Q: The target is the molybdopterin synthase sulfur carrier subunit from Bacteroidota: MEVKVIAFGKVAEITGKEFSVTASDTDTLKEQLAVQFPQLADMKFAVALNKRVTEENRVLSNNDTVALMPPYSGG

The starting minibinder is: SQEQREELEGFIPFLQRKAEELDAKHGGKKSKKYRRALRRFLKNINDEDAMEAAQEAAGDAMMLLQKYGILPDSFQ

Where do they meet?

A: The binder's first and third helices cover a hydrophobic patch formed by the target's Ile6, Phe8, Ala46, Ala48, Val53, Ala67 and Met69. The target's Lys4, Lys51 and Glu55 line the rim, and its Pro70 to Ser73 loop lies alongside. All structures and binding effects here come from computer modelling, not experiment.

Q: The binder's Gly59, in helix 3, makes a backbone hydrogen bond with the target's Tyr72. What does Gly59 to Ala do?

A: Predicted binding stays about the same. The alanine rests against the target's Tyr72 and Ser73, perhaps just offsetting the lost hydrogen bond. The starting design remains the parent, the best so far.

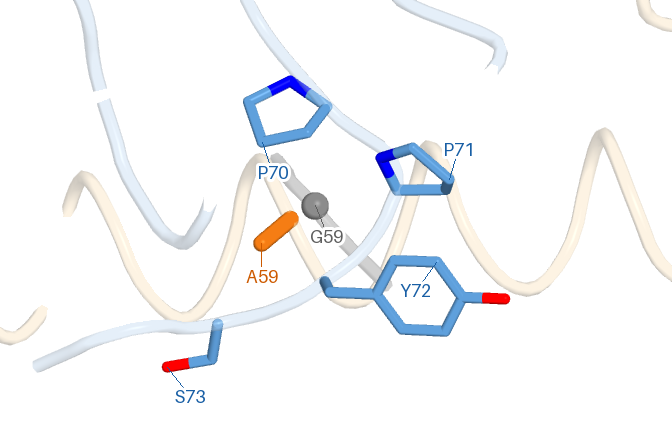
Gly59 to Ala beside the target's Pro71, Tyr72 and Ser73, with the old residue gray, the new one orange and the target blue. The close-ups each come from a single predicted structure, whose polar contacts are dashed; the discussion ignores those that don't recur across predictions.

Q: Pro72, in the binder's tail, lies against the target's Glu55. What about Pro72 to Ala?

A: No real change is predicted. Alanine finds no steady partner, and the binder's Ser74 loses its hydrogen bond to the Glu55 backbone, so these contacts seem dispensable.

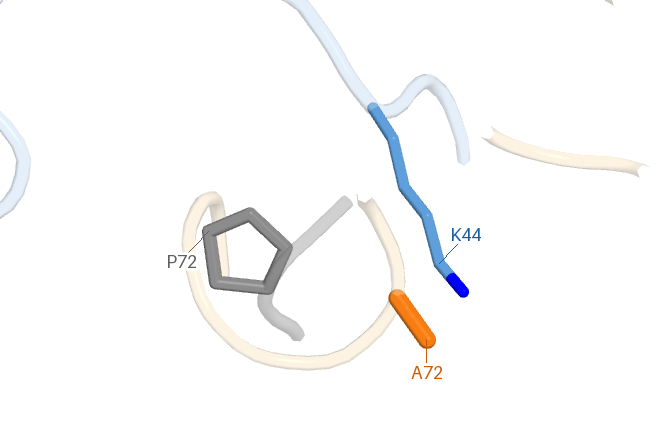
Pro72 to Ala near the target's Lys44, with the old binder laid onto the new pose.

Q: The next variant combines Glu3 to Leu, Glu7 to Leu, Lys18 to Arg and Met63 to Thr. On the target, Glu3 pairs with Lys4, Glu7 touches Ile6, Lys51 and Thr65, Lys18 pairs with Glu55, and Met63 touches Ser73.

A: The set is predicted to impair binding and is dropped. Leu3 gives up the salt bridge, and Leu7 trades Lys51 for the target's Phe8 and Ala67. Arg18 keeps its pairing, while Thr63 bonds to the target's Tyr72 backbone. No single substitution can be blamed.

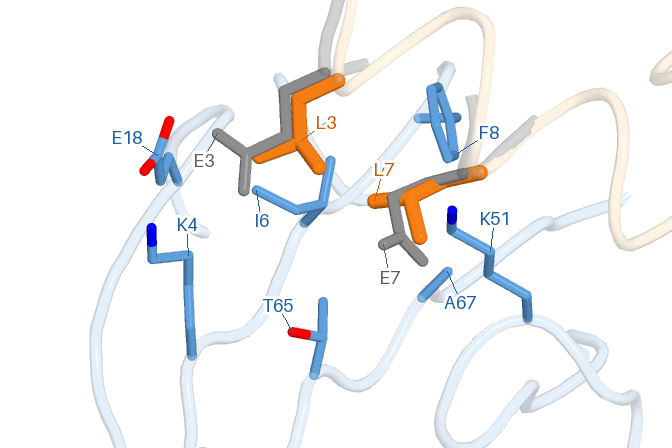
Glu7 to Leu and Glu3 to Leu among the target's Lys4, Ile6, Phe8 and Lys51.

Q: The binder's Gln4, in helix 1, only grazes the target's Ile6, Phe8 and Lys17. And Gln4 to Glu?

A: This is predicted to improve binding, and it becomes the parent. Glu4 settles against Phe8, and the binder's Met62 reaches the target's Phe45. Other contacts are lost, though, so the reason for the gain is unclear.

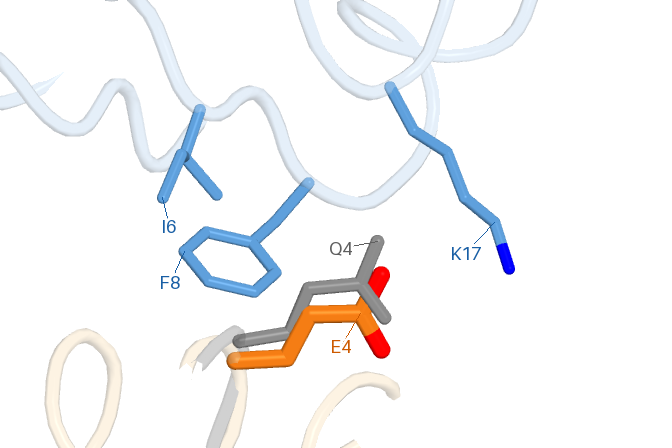
Gln4 to Glu near the target's Ile6, Phe8 and Lys17.

Q: Met62, in binder helix 3, touches the target's Phe45, Ala46, Met69, Pro70 and Pro71. What follows from Met62 to Val?

A: Predicted binding is impaired. Valine keeps only the prolines, probably because its short, branched side chain cannot reach across the patch. Methionine stays.

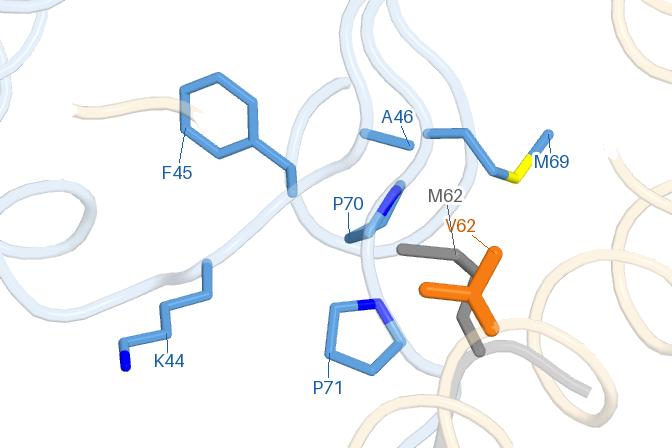
Met62 to Val with the target's Phe45, Ala46, Met69, Pro70 and Pro71.

Q: The binder's Phe14 sits on the target's Val53. How does Phe14 to Asn fare?

A: It is predicted to impair binding severely, and no reliable complex emerges. A small polar amide is presumably a poor cover for a hydrophobic valine.

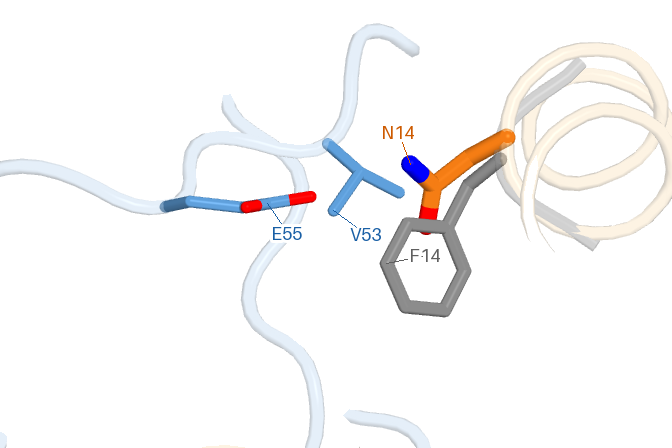
Phe14 to Asn near the target's Val53 and Glu55, with the variant laid onto the earlier pose.

Q: The binder's Glu3 pairs with the target's Lys4, touches Ile6 and lies near Glu18. What about Glu3 to Tyr?

A: Predicted binding holds level, so the parent stands. Tyrosine keeps the Ile6 contact. Losing the salt bridge may be balanced by escaping repulsion from Glu18.

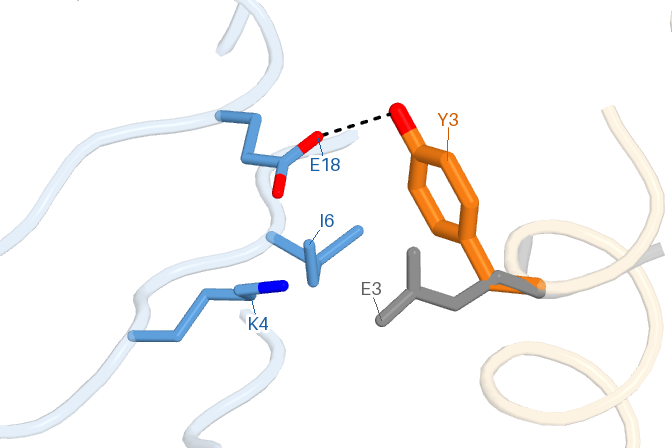
Glu3 to Tyr beside the target's Lys4, Ile6 and Glu18.

Q: Now take Glu7 to Gln, Leu15 to Phe, His26 to Leu and Gly59 to Gln. Glu7 touches the target's Ile6, Phe8 and Lys51, and Gly59 bonds to its Tyr72. The other two have no steady target contact.

A: Together they are predicted to improve binding, and all are carried forward. Gln7 keeps the same partners, while Phe15 and Leu26 stay off the interface. Gln59 retains the backbone bond, packs against the target's Gly9, Pro70 and Tyr72, and hydrogen-bonds to its Lys10 backbone. That reach may help, but no variant isolates it.

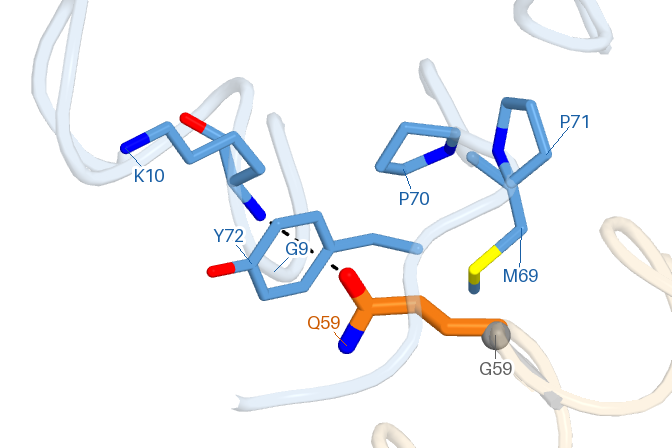
Gly59 to Gln among the target's Gly9, Lys10, Pro70 and Tyr72.

Q: Asp73, in the binder's tail, just brushes the target's Lys44. What does Asp73 to Trp do?

A: The prediction is impaired binding. Tryptophan lies on the target's Lys44, Phe45 and Ala46, but the binder's Gln59 and Ser74 each lose a hydrogen bond. The bulky ring may shift the binder's seating.

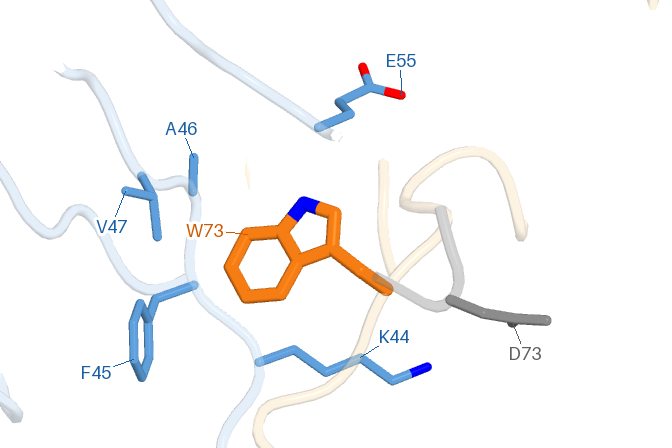
Asp73 to Trp beside the target's Lys44, Phe45 and Ala46.

Q: Consider Glu6 to Asp, Gln7 to Trp, Phe14 to Arg and Gln55 to Leu. On the target, Glu6 pairs with Lys51, Gln7 touches Ile6, Phe8 and Lys51, and Phe14 covers Val53. Gln55 touches Phe8 and bonds to the Gly9 backbone.

A: This variant is predicted to impair binding greatly and has no dependable pose. Losing Phe14 is a plausible cause, given the asparagine result, but the others may contribute.

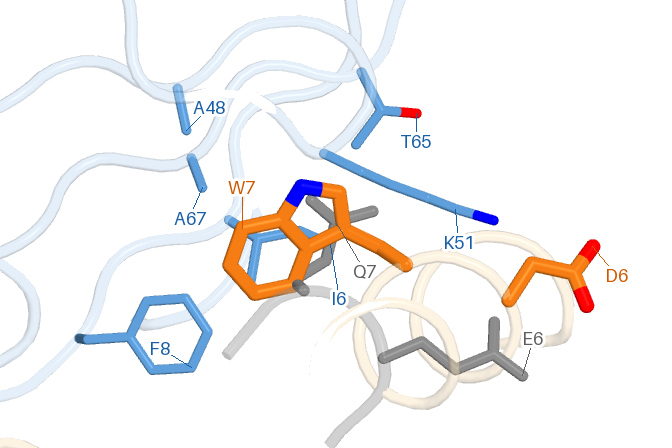
Gln7 to Trp and Glu6 to Asp near the target's Ile6, Phe8 and Lys51.

Q: What about Glu3 to Asp, Glu4 to Ala, Phe11 to Tyr and Lys18 to Arg? Glu3 and Lys18 pair with the target's Lys4 and Glu55, and Glu4 touches its Phe8. Phe11 sits on its Ala48, Val53, Ala67 and Met69.

A: Predicted binding is sharply impaired. Both salt bridges survive, but Ala4 hardly reaches the target. Tyr11 hydrogen-bonds to the target's Ala46 and Ala67 backbones. Burying its hydroxyl may cost more than those bonds return, though that substitution is not tested alone.

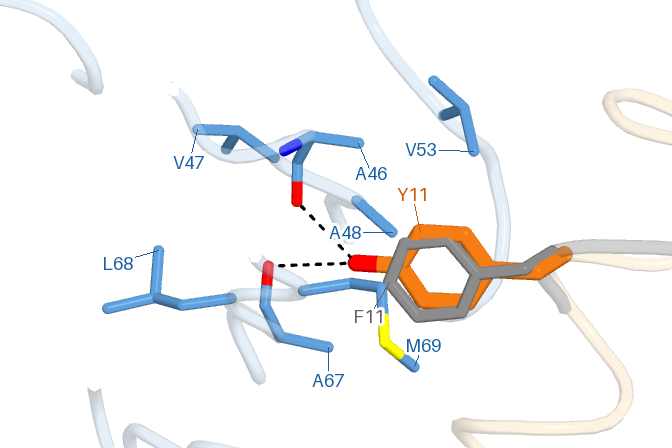
Phe11 to Tyr among the target's Ala46, Ala48, Val53, Ala67 and Met69.

Q: The binder's Leu8 rests on the target's Phe8. What happens with Leu8 to Ser?

A: A large impairment is predicted, with no trustworthy pose. Serine is probably too small and polar to cover the ring, and it may also weaken the helix.

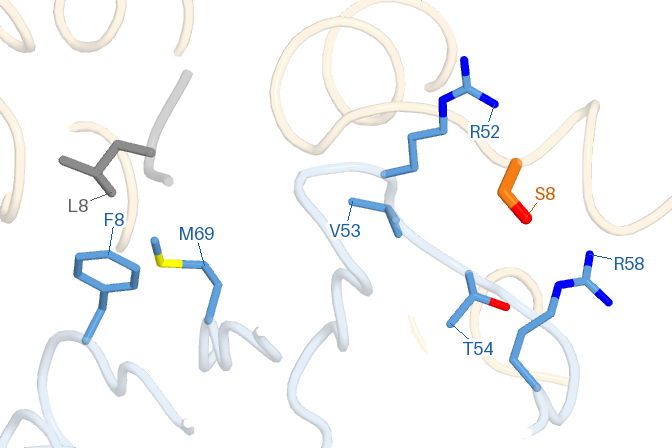
Leu8 to Ser with the target's Phe8, Val53 and Met69, the variant laid onto the earlier pose.

Q: And Leu8 to Val, against that same ring?

A: Predicted binding barely moves, and leucine stays. Valine still touches the target's Phe8, suggesting that hydrophobic character matters more here than exact size.

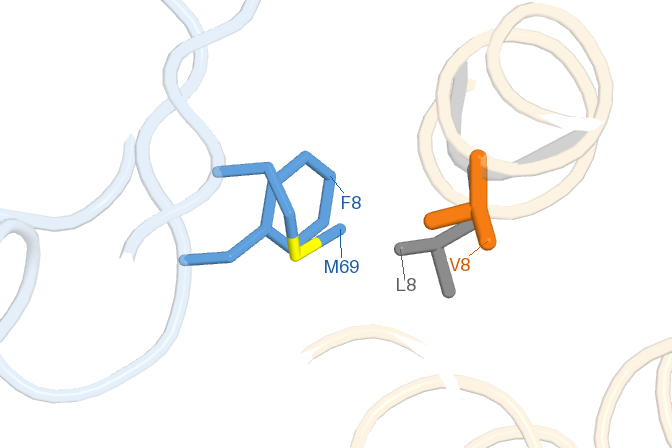
Leu8 to Val beside the target's Phe8 and Met69.

Q: Another variant has Glu3 to Gln, Glu4 to Gln, Gln7 to Phe and Pro72 to Asp. In that order, the old residues contact the target's Lys4, its Phe8, the surface around its Ile6 and Lys51, and its Glu55.

A: These are predicted to impair binding heavily. Gln3 hydrogen-bonds to Lys4, Gln4 stays on Phe8, and Asp72 pairs with the target's Lys44. Phe7 spreads onto the target's Asn50, Thr65 and Ala67, while the binder's Phe11 loses Ala67. Crowding is possible, and the favorable Glu4 is also undone.

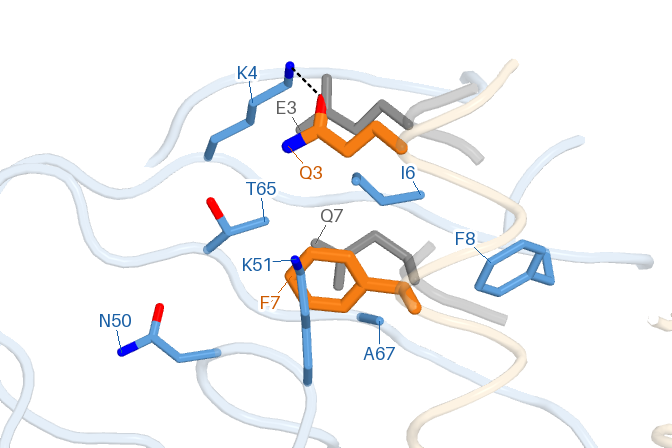
Gln7 to Phe and Glu3 to Gln near the target's Lys4, Ile6, Lys51 and Ala67.

Q: The binder's Met63 touches the target's Pro71. What about Met63 to Asn?

A: The prediction is essentially unchanged. Asparagine contacts the target's Tyr72 instead, so this position seems tolerant.

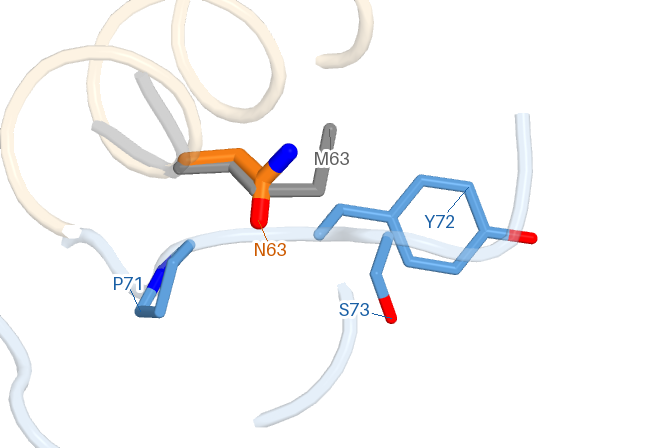
Met63 to Asn beside the target's Pro71, Tyr72 and Ser73.

Q: Asp60, in binder helix 3, skims the target's Tyr72 and Ser73. And Asp60 to Glu?

A: It makes little predicted difference, and the parent is kept. The longer side chain reaches Tyr72, but the binder's Gln55 and Gln59 lose hydrogen bonds to the target's Gly9 and Lys10, perhaps cancelling the gain.

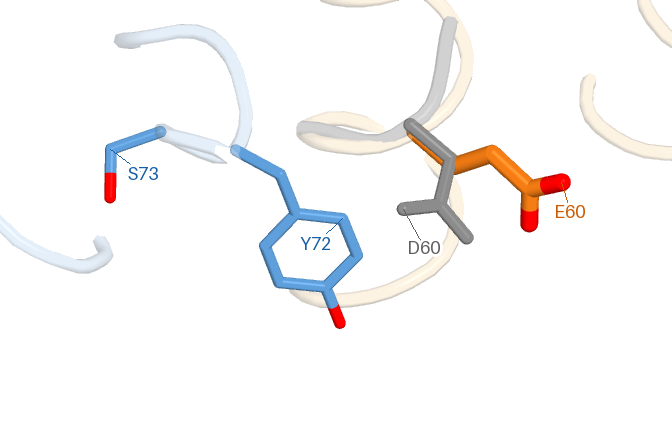
Asp60 to Glu near the target's Tyr72 and Ser73.

Q: Met51, in binder helix 3, has no steady target contact. What does Met51 to Phe do?

A: It is predicted to improve binding and is kept. The new ring meets the target's Phe8, as the binder's Glu4 moves off it. Aromatic packing likely covers that residue better.

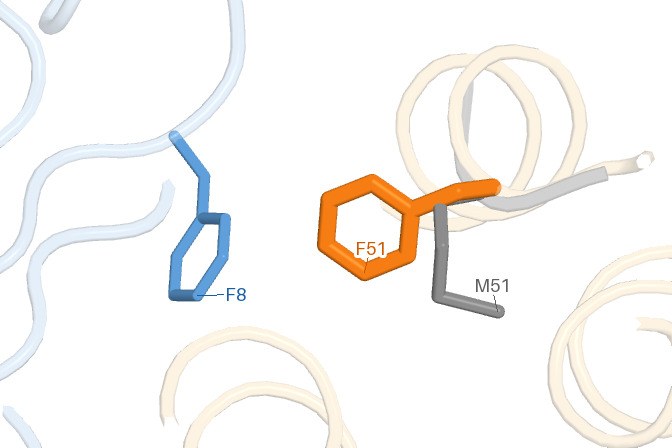
Met51 to Phe beside the target's Phe8.

Q: Which design is best overall?

A: That last variant, which is predicted to bind far better than the start and has a confidently modelled interface. It carries Glu4, Gln7, Phe15, Leu26, Phe51 and Gln59: SQEEREQLEGFIPFFQRKAEELDAKLGGKKSKKYRRALRRFLKNINDEDAFEAAQEAAQDAMMLLQKYGILPDSFQ

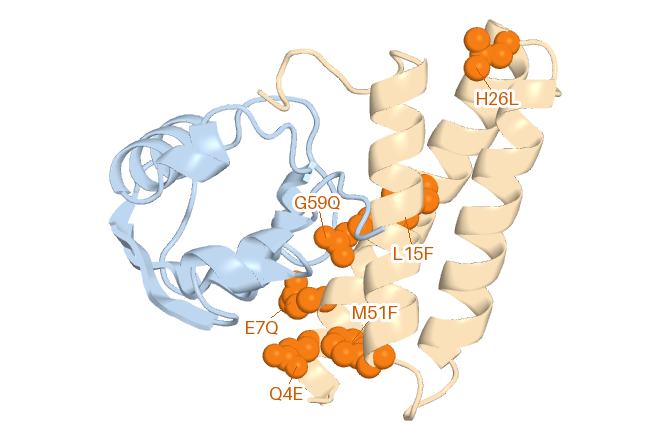
The final complex, with the target pale blue, the binder pale orange and the changed side chains as orange spheres.

Q: What does this target want from a binder?

A: The predictions favor hydrophobic cover of its patch. That means Phe11 in the middle, Phe14 on the target's Val53, leucine or valine at binder position 8 with Phe51 around the target's Phe8, and a long Met62 reaching its Ala46 and Met69. At the rim they favor Glu4 and, less certainly, glutamines at binder positions 7 and 59. Salt bridges to the target's Lys4, Lys51 and Glu55 persist, though the first seems expendable.

They disfavor small polar residues at binder positions 8 and 14, valine at 62 and tryptophan at 73. Large hydrophobic residues at 7 and tyrosine at 11 are suspect, but appear only in combinations.